Designing a nanobody against a MaoC-like protein

A phenylalanine on one of the target's strands sits in the middle of this binding site, with an arginine beside it and loops and helices nearby. The target is a MaoC-like domain-containing protein from Actinomycetes, and the binder is a 113-residue nanobody. All structures and outcomes here come from computation, and none from experiment.

Target sequence: MTTSPRSQAASAPPPGPVVLDVTPDLVARWADVVDDHNPLHLDPQFAAGTPFGAPIAHGSLVFALACDAAQAAGAGDGTLAVRFTAPVPVGSRLVVGTGPDGAPDVRCGADQPVRVTLTRRSTS

Starting nanobody: QVQLQESGGGLVQAGGSLRLSCAASGNLADIDEVGWYRQAPGKEREFVAAIMYNGNTYYADSVKGRFTISRDNAKNTVYLQMNSLKPEDTAVYYCASEFGSYWGQGTQVTVSS

Co-folded model of the target and the binder:
């Protein structure tokens, strides 16, 4: 009975999605990091006047979370392309797993707010 | 760095139409989510409309039925068709991408009564 080598030493934890709460505090700290204090992200009263109904996360924050997930899965040398298909409301819960080709699979409830494509470098 | 450029602004009579364009250039290949915002003198910037990469659209209540956002991904351009314009629509219109991460310089729309 031979088993296939499975482990890459840097990325061998048990599979499982990462659950991240997109809290107002997280978004406020991210606003400071990227110097983007647009009220769309931070001001519930401004956001209530939009069709989103609530503040929404920075696209850069969602991108950073996808990058962290890809790195944890051992794809850190690849290139990520992220396409936005819905906003991520502040107060929502993201479930970030690994989809086909090792690309992050980002869920917000039943929806996918982003489509992520991972392109790995060839080793030829 | 994404560079966004608005065009299509101008002076128009009430009841008229304008089409704004938002084009991306520079080193990025594709425009993603685009939102239109506007700001009149002495007022806060307000949301107008947005379109996602997959074509989903969102509109402020004040413009529903009069404005239409659309995209042409082959031209890497987003459009805002503004019909039945009112003096209250007078503002500088800005496009922004990636939920406000990148902004254009703005284009003036003036609707005369």
């Amino acid at each position: 009975m031979t088993t296939s080598p499975r482990s890459q030493a840097a990325s061998a934890p048990p599979p499982g999605p990462v659950v991240l709460d997109v809290t107002p505090d997280l978004v406020a700290r991210w606003a400071d990091v990227v110097d983007d204090h647009n009220p769309l992200h931070l001001d519930p009263q401004f956001a209530a006047g939009t069709p989103f109904g609530a503040p929404i996360a920075h696209g850069s924050l969602v991108f950073a979370l996808a990058c962290d997930a890809a790195q944890a899965a051992g794809a850190g040398d690849g290139t990520l392309a992220v396409r936005f298909t819905a906003p991520v409301p502040v107060g929502s819960r993201l479930v970030v797993g690994t989809g086909p080709d090792g690309a992050p699979d980002v869920r917000c409830g039943a929806d996918q707010p982003v489509r992520v494509t991972l392109t790995r470098r060839s080793t030829s | 760095q994404v560079q966004l450029q608005e065009s299509g602004g101008g002076l128009v009579q009430a009841g008229g139409s304008l089409r704004l364009s938002c084009a991306a250039s520079g080193n990025l290949a594709d425009i993603d989510e685009v939102g239109w915002y506007r700001q009149a003198p002495g007022k806060e910037r307000e949301f107008v409309a947005a379109i996602m990469y997959n074509g989903n659209t969102y509109y402020a209540d004040s413009v529903k039925g009069r404005f239409t956002i659309s995209r042409d991904n082959a031209k890497n351009t987003v459009y805002l068709q503004m019909n039945s314009l009112k003096p209250e629509d007078t503002a500088v219109y800005y496009c922004a991408s990636e939920f406000g991460s990148y902004w254009g310089q703005g284009t003036q729309v003036t609707v005369s009564s």

Residues are numbered sequentially along each chain, without an antibody numbering scheme. Each round mutates the current lead, the best binder so far, and compares the variant with it.

Round 1. In the binder's CDR2, Tyr53 rests on target Arg83 and pairs its backbone with Phe84, while Asn54 lies against target Thr85. Predicted gain, loss or no change from Tyr53→Trp with Asn54→Val? Result: A large loss. No reliable binding pose emerges. The bulkier ring or the branched valine may disturb the backbone pairing, but their effects cannot be separated.

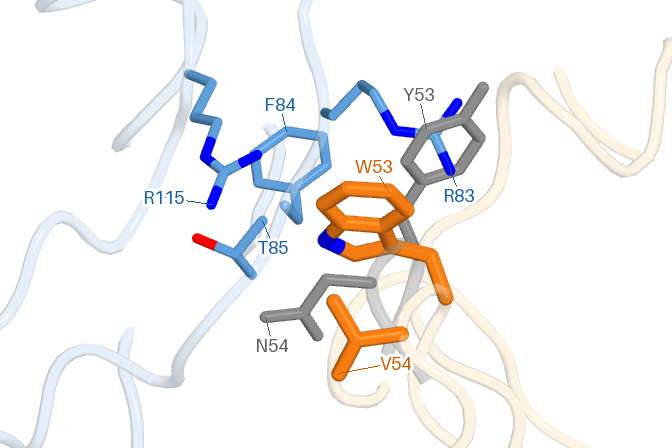
Tyr53→Trp and Asn54→Val near target Arg83, Phe84 and Thr85, with old side chains gray, new ones orange and target residues blue. The close-ups each come from a single predicted structure, whose polar contacts are dashed; the description keeps to bonds found in a majority of the models.

Round 2. Gly100 in CDR3 only grazes target Asp36 and Asn38. If Gly100→Ile went into the binder, would the modelled complex be more or less stable? Result: Much less stable. Isoleucine finds no lasting contact, binder Phe99 loses target His41 and Ile56, and binder Met52 loses Ala86. A greasy side chain probably suits this polar spot poorly and unsettles its neighbour.

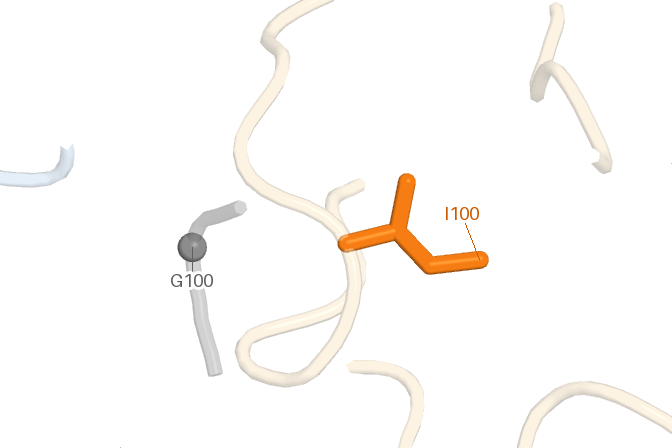
Gly100→Ile, with no target residue close enough to be drawn.

Round 3. Binder Asn54 touches target Thr85, and Gly100 skims target Asp36 and Asn38. Can Asn54→Thr with Gly100→Lys be regarded as beneficial for predicted engagement? Result: No, the pair is strongly detrimental. The binder cannot be placed with confidence. Lysine might seem a match for target Asp36, but it may be too long, or the threonine may be responsible.

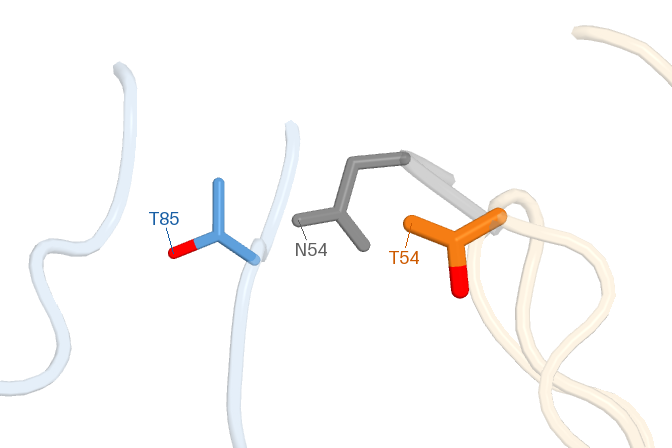
Asn54→Thr beside target Thr85.

Round 4. Binder Gly100 has no side chain to offer target Asp36 and Asn38. Predicted gain, loss or no change from Gly100→Val? Result: A large loss, with no dependable pose. Valine is smaller than isoleucine but likewise branched and nonpolar, which suggests that trimming the side chain does not cure the mismatch.

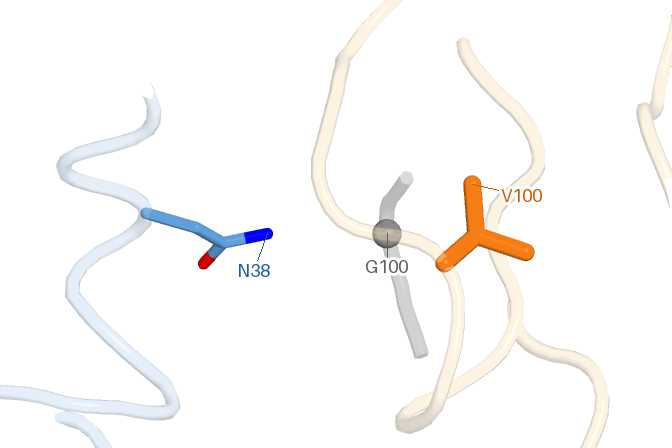
Gly100→Val beside target Asn38.

Round 5. Asn56 in CDR2 makes only glancing contact with target Thr85. With Asn56→Arg, would the modelled complex be more or less stable? Result: More stable. The arginine forms a salt bridge with Asp111 in a target loop. Its length and positive charge probably let it use a partner that asparagine cannot reach. This variant becomes the current lead.

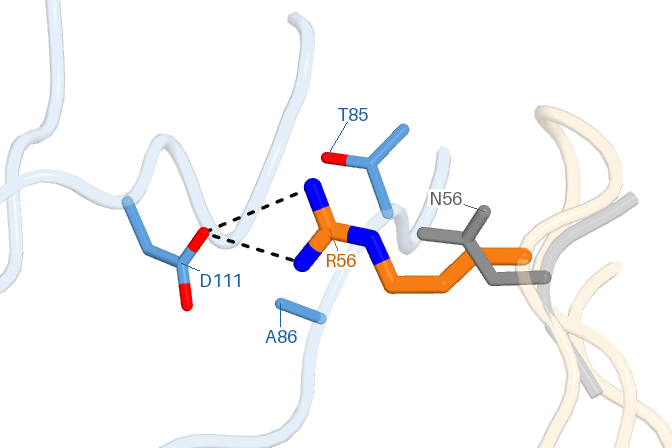
Asn56→Arg with target Thr85, Ala86 and Asp111.

Round 6. Asp30 in CDR1 forms a salt bridge with target Arg83. Phe99 in CDR3 nestles against target Ile56, Phe84 and Pro87, and its backbone hydrogen-bonds to His41. Is Asp30→Val with Phe99→Tyr expected to benefit engagement? Result: No, it is strongly detrimental. The binder shifts, valine scarcely reaches target Arg83, and binder Asp32 loses its hydrogen bond to the Phe84 backbone. The tyrosine gives up target His41 and Ile56, while gaining contacts that include a hydrogen bond to the Thr85 backbone. New framework contacts with target Phe46 and Asn38 apparently do not compensate, and either mutation could drive the shift.

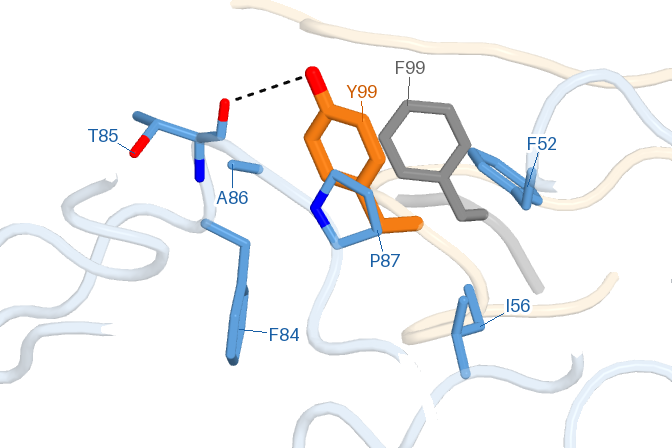
Phe99→Tyr among target Phe52, Ile56, Phe84, Thr85 and Pro87.

Round 7. Binder Asp30 lies against target Arg83 and pairs with its charge. Predicted gain, loss or no change from Asp30→Glu? Result: Essentially no change. Glutamate keeps both the packing and the salt bridge, so the flexible arginine seems to accept either length of acid. The current lead keeps Asp30.

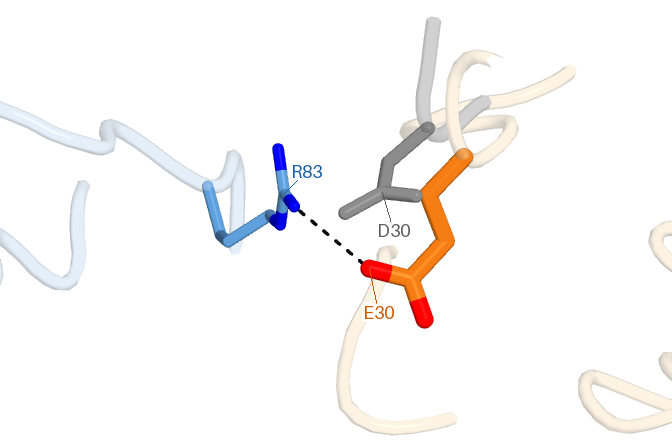
Asp30→Glu beside target Arg83.

Round 8. Binder Phe99 sits among target Ile56, Phe84 and Pro87, while Gly100 brushes target Asp36 and Asn38. If Phe99→Gln and Gly100→Leu went in together, would the modelled complex be more or less stable? Result: Much less stable, with no credible pose. The pair puts a polar group in a hydrophobic patch and a hydrophobic group by polar residues, and both may contribute.

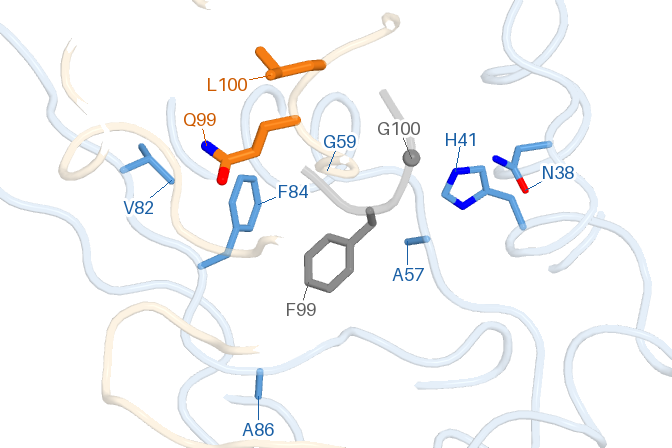
Phe99→Gln and Gly100→Leu near target Asn38, His41 and Phe84.

Round 9. Asp32 in CDR1 contacts target Arg83 and Phe84 and hydrogen-bonds to the Phe84 backbone. Binder Tyr53 holds the same stretch of strand. Can Asp32→Gln with Tyr53→Gln be regarded as beneficial for predicted engagement? Result: No, it is strongly detrimental, and the pose becomes uncertain. Glutamine may be too long for the backbone bond at position 32, or a poor substitute for the flat ring at 53.

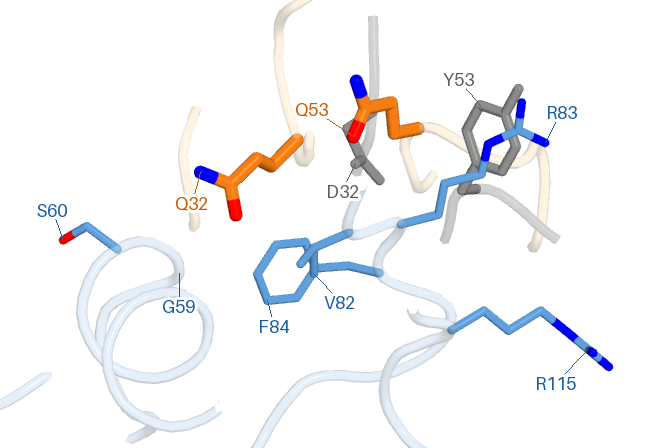
Asp32→Gln and Tyr53→Gln near target Val82, Arg83 and Phe84.

Round 10. Binder Tyr53 leans on target Arg83, and binder Phe99 on target Ile56, Phe84 and Pro87. Predicted gain, loss or no change from Tyr53→Gln with Phe99→Trp? Result: A large loss. No trustworthy complex is found. Tryptophan may overfill the hydrophobic patch, but Tyr53→Gln also appears in the previous unfavorable pair and could account for both.

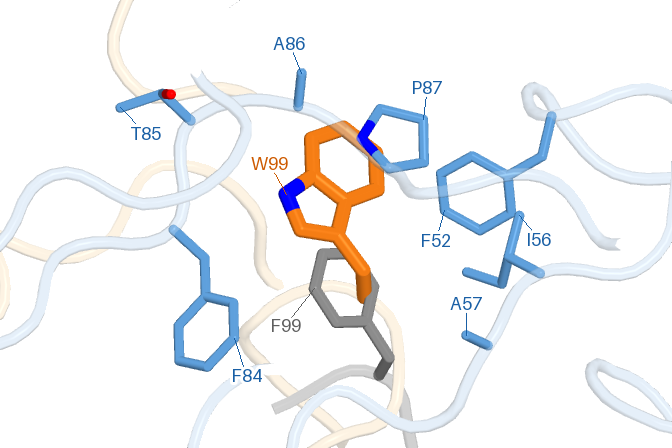
Phe99→Trp among target Phe52, Ile56, Phe84 and Pro87.

Round 11. Glu33 in CDR1 hardly meets target Phe84, whereas binder Tyr53 engages its backbone and the neighbouring Arg83. With Glu33→Ile and Tyr53→Asp, would the modelled complex be more or less stable? Result: Much less stable, without a convincing pose. An acid near arginine and a hydrophobe near phenylalanine both look reasonable, yet the pair does poorly. Losing the tyrosine ring is one possible cause.

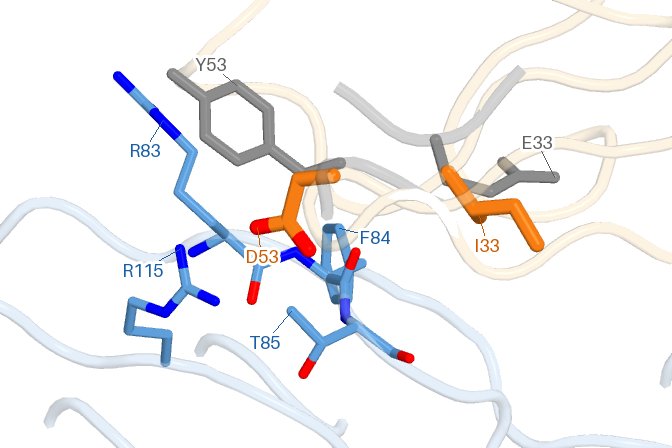
Glu33→Ile and Tyr53→Asp near target Arg83, Phe84 and Thr85.

Round 12. Tyr58 in CDR2 rests on target Pro51, Phe52 and Pro87. Is Tyr58→Phe expected to benefit engagement? Result: No, it is inconsequential. Phenylalanine keeps the same contacts, which suggests that the ring does the work on this nonpolar surface and the hydroxyl adds little. Tyr58 stays in the current lead.

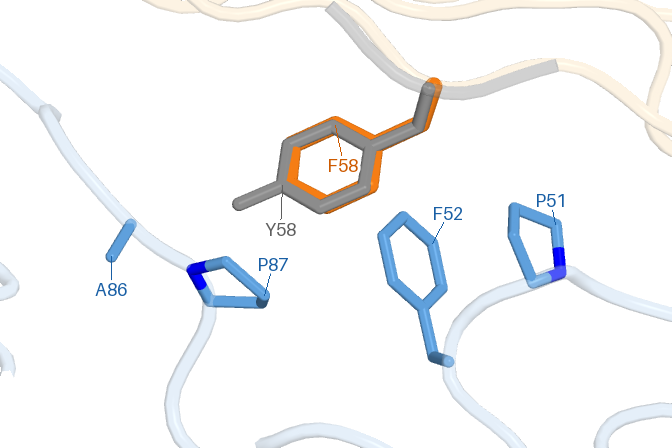
Tyr58→Phe against target Pro51, Phe52 and Pro87.

Round 13. Binder Gly100 sits at the fringe of target Asp36 and Asn38. Predicted gain, loss or no change from Gly100→Asn? Result: A gain. The new side chain hydrogen-bonds to target Asn38 and fits against Asn38 and Leu40. There is evidently room for more than glycine, and a compact amide probably succeeds by supplying the polar partner that isoleucine and valine lack. The current lead now carries Arg56 and Asn100.

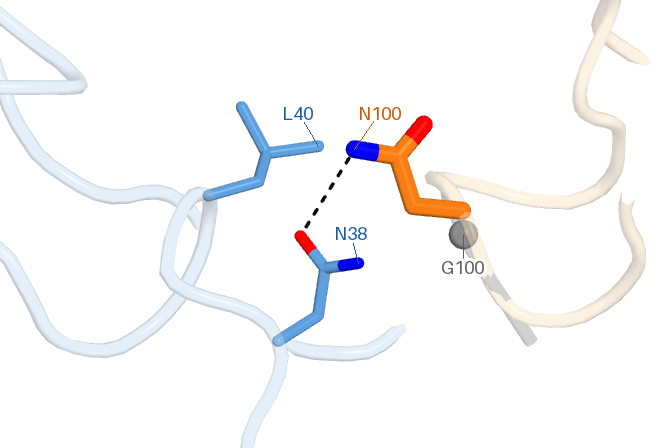
Gly100→Asn with target Asn38 and Leu40.

Round 14. The ring of binder Phe99 spans target Ile56, Phe84 and Pro87, with its backbone bonded to His41. With Phe99→Val, would the modelled complex be more or less stable? Result: Much less stable. Valine retains only target Phe84, and the binder shifts. It picks up contacts elsewhere, including target Ser60 and Asp36, but loses the salt bridges to Arg83 and Asp111. This single mutation suggests that the phenyl ring positions the whole binder.

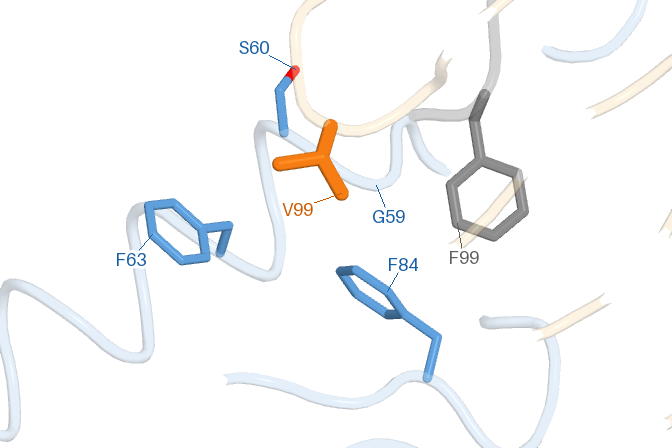
Phe99→Val near target Gly59, Ser60, Phe63 and Phe84.

Round 15. Met52 in CDR2 lies along target Thr85 and Ala86. Can Met52→Phe be regarded as beneficial for predicted engagement? Result: No, it is strongly detrimental. The prediction settles on no reliable arrangement. A rigid ring probably cannot follow this surface as the slender, flexible methionine does.

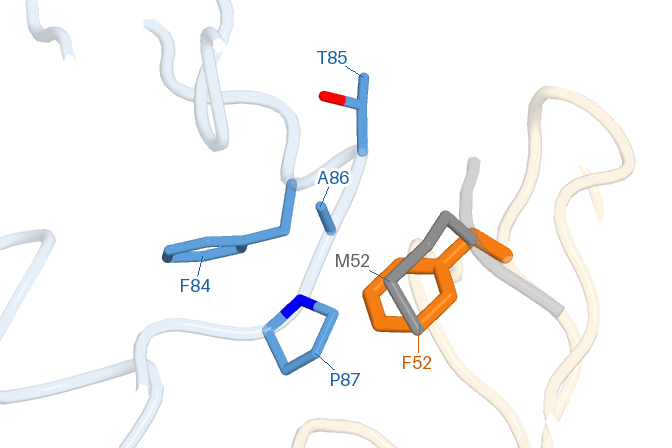
Met52→Phe near target Phe84, Thr85, Ala86 and Pro87.

Round 16. Binder Asn100 hydrogen-bonds to target Asn38 and touches Leu40. Predicted gain, loss or no change from Asn100→Leu? Result: A large loss, leaving the pose unresolved. Leucine resembles asparagine in shape but its side chain cannot hydrogen-bond, which supports polarity as the deciding property here.

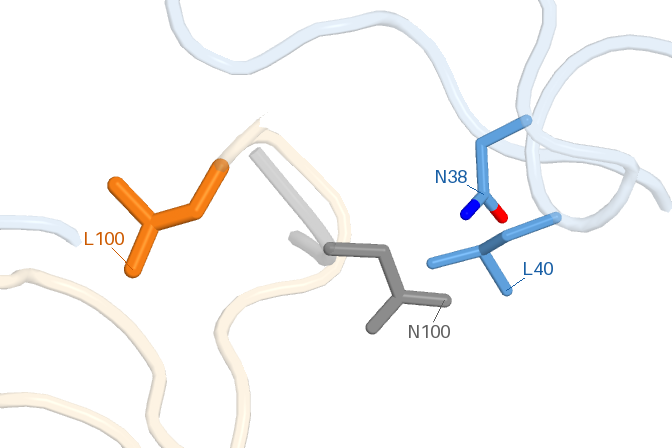
Asn100→Leu beside target Asn38 and Leu40.

Round 17. Binder Asp32 contacts target Arg83 and Phe84 and bonds to the Phe84 backbone, while Ser101 in CDR3 just skirts target Asp36. With Asp32→Asn and Ser101→Ala, would the modelled complex be more or less stable? Result: More stable. Asn32 keeps those contacts and adds a hydrogen bond to the backbone of target Val82, and binder Met52 gains contact with Phe84. Ala101 still only grazes target Asp36. An amide can both donate and accept hydrogen bonds, a plausible advantage along a strand, though neither mutation is tested alone. Both join the current lead.

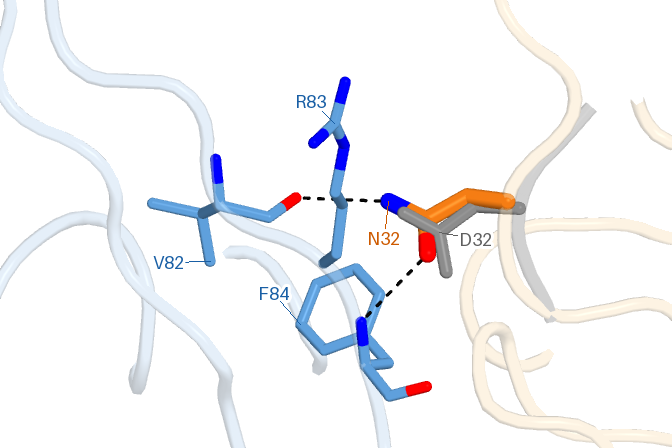
Asp32→Asn with target Val82, Arg83 and Phe84.

Round 18. Binder Tyr53 now hydrogen-bonds to target Arg83, besides lying against it and pairing with the Phe84 backbone. Binder Phe99 still contacts target His41, Ile56, Phe84 and Pro87. Is Tyr53→Leu with Phe99→Leu expected to benefit engagement? Result: No, it is strongly detrimental, and no firm pose is obtained. Hydrophobicity without a ring seems insufficient at one or both positions.

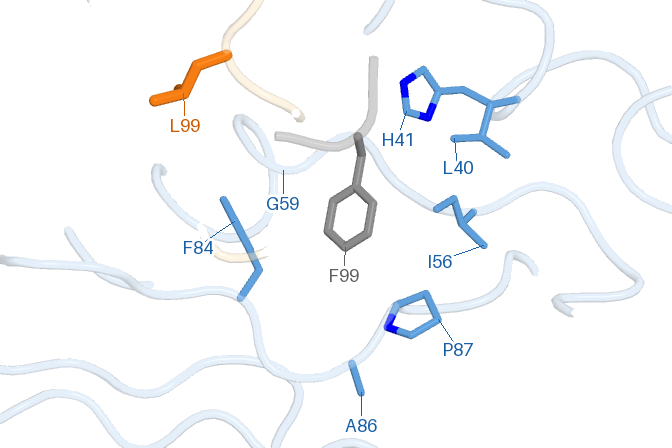
Phe99→Leu among target His41, Ile56, Phe84 and Pro87.

Round 19. Binder Tyr53 is hydrogen-bonded to target Arg83, and the ring of binder Phe99 meets nonpolar target Ile56, Phe84 and Pro87. Predicted gain, loss or no change from Tyr53→Phe with Phe99→Tyr? Result: A large loss. Both rings remain, yet the binder has no well-defined placement. Removing a hydroxyl near the arginine, adding one in the hydrophobic patch, or both could explain it.

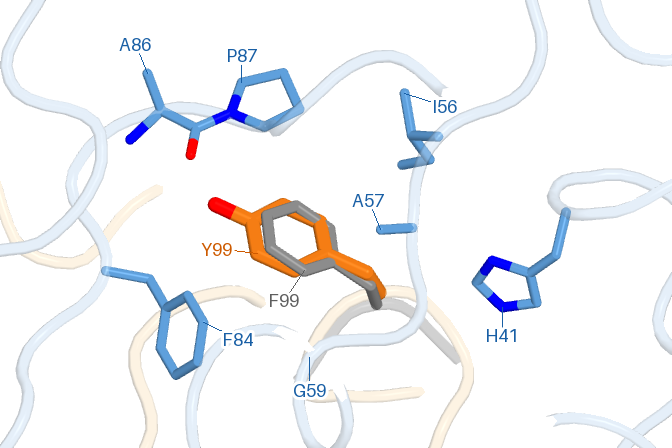
Phe99→Tyr among target His41, Ile56, Phe84 and Pro87.

The best design overall is the lead from round 17, carrying Asp32→Asn, Asn56→Arg, Gly100→Asn and Ser101→Ala. It is predicted to bind far better than the starting nanobody, with a confidently modelled interface.

Final nanobody: QVQLQESGGGLVQAGGSLRLSCAASGNLADINEVGWYRQAPGKEREFVAAIMYNGRTYYADSVKGRFTISRDNAKNTVYLQMNSLKPEDTAVYYCASEFNAYWGQGTQVTVSS

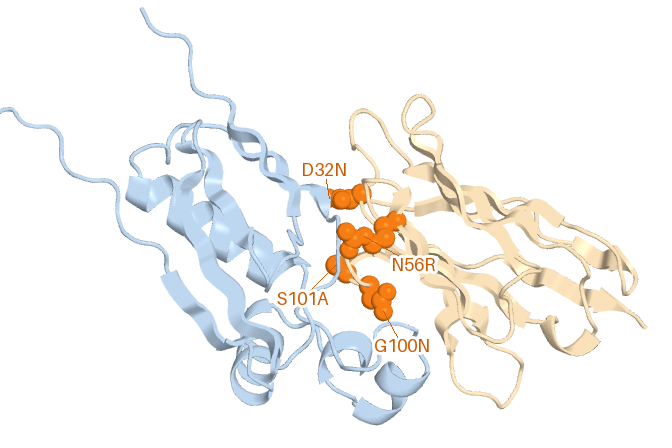
The final complex, with the target pale blue, the binder pale orange and side chains that differ from the start as orange spheres.

What does this target want from a binder? The predictions favor a hydrophobic anchor with well-matched polar contacts around it. The anchor is binder Phe99, set against target Ile56, Phe84 and Pro87 with its backbone bonded to His41. Along the target strand from Val82 to Phe84, they favor an acid of either length at binder position 30, asparagine at 32 (tested only with Ala101) and tyrosine at 53. Every variant replacing Tyr53 fares much worse, although each carries another mutation too.

Around that core, the predictions favor flexible methionine at binder position 52 against target Thr85 and Ala86, arginine at 56 to reach target Asp111, and asparagine at 100 to bond with target Asn38. Either tyrosine or phenylalanine serves at 58, which joins framework Phe47 on target Pro51 and Phe52. They argue against nonpolar branched side chains at 100, phenylalanine at 52, shrinking the anchor at 99, and combinations that give up the Tyr53 side chain or the salt bridge to target Arg83.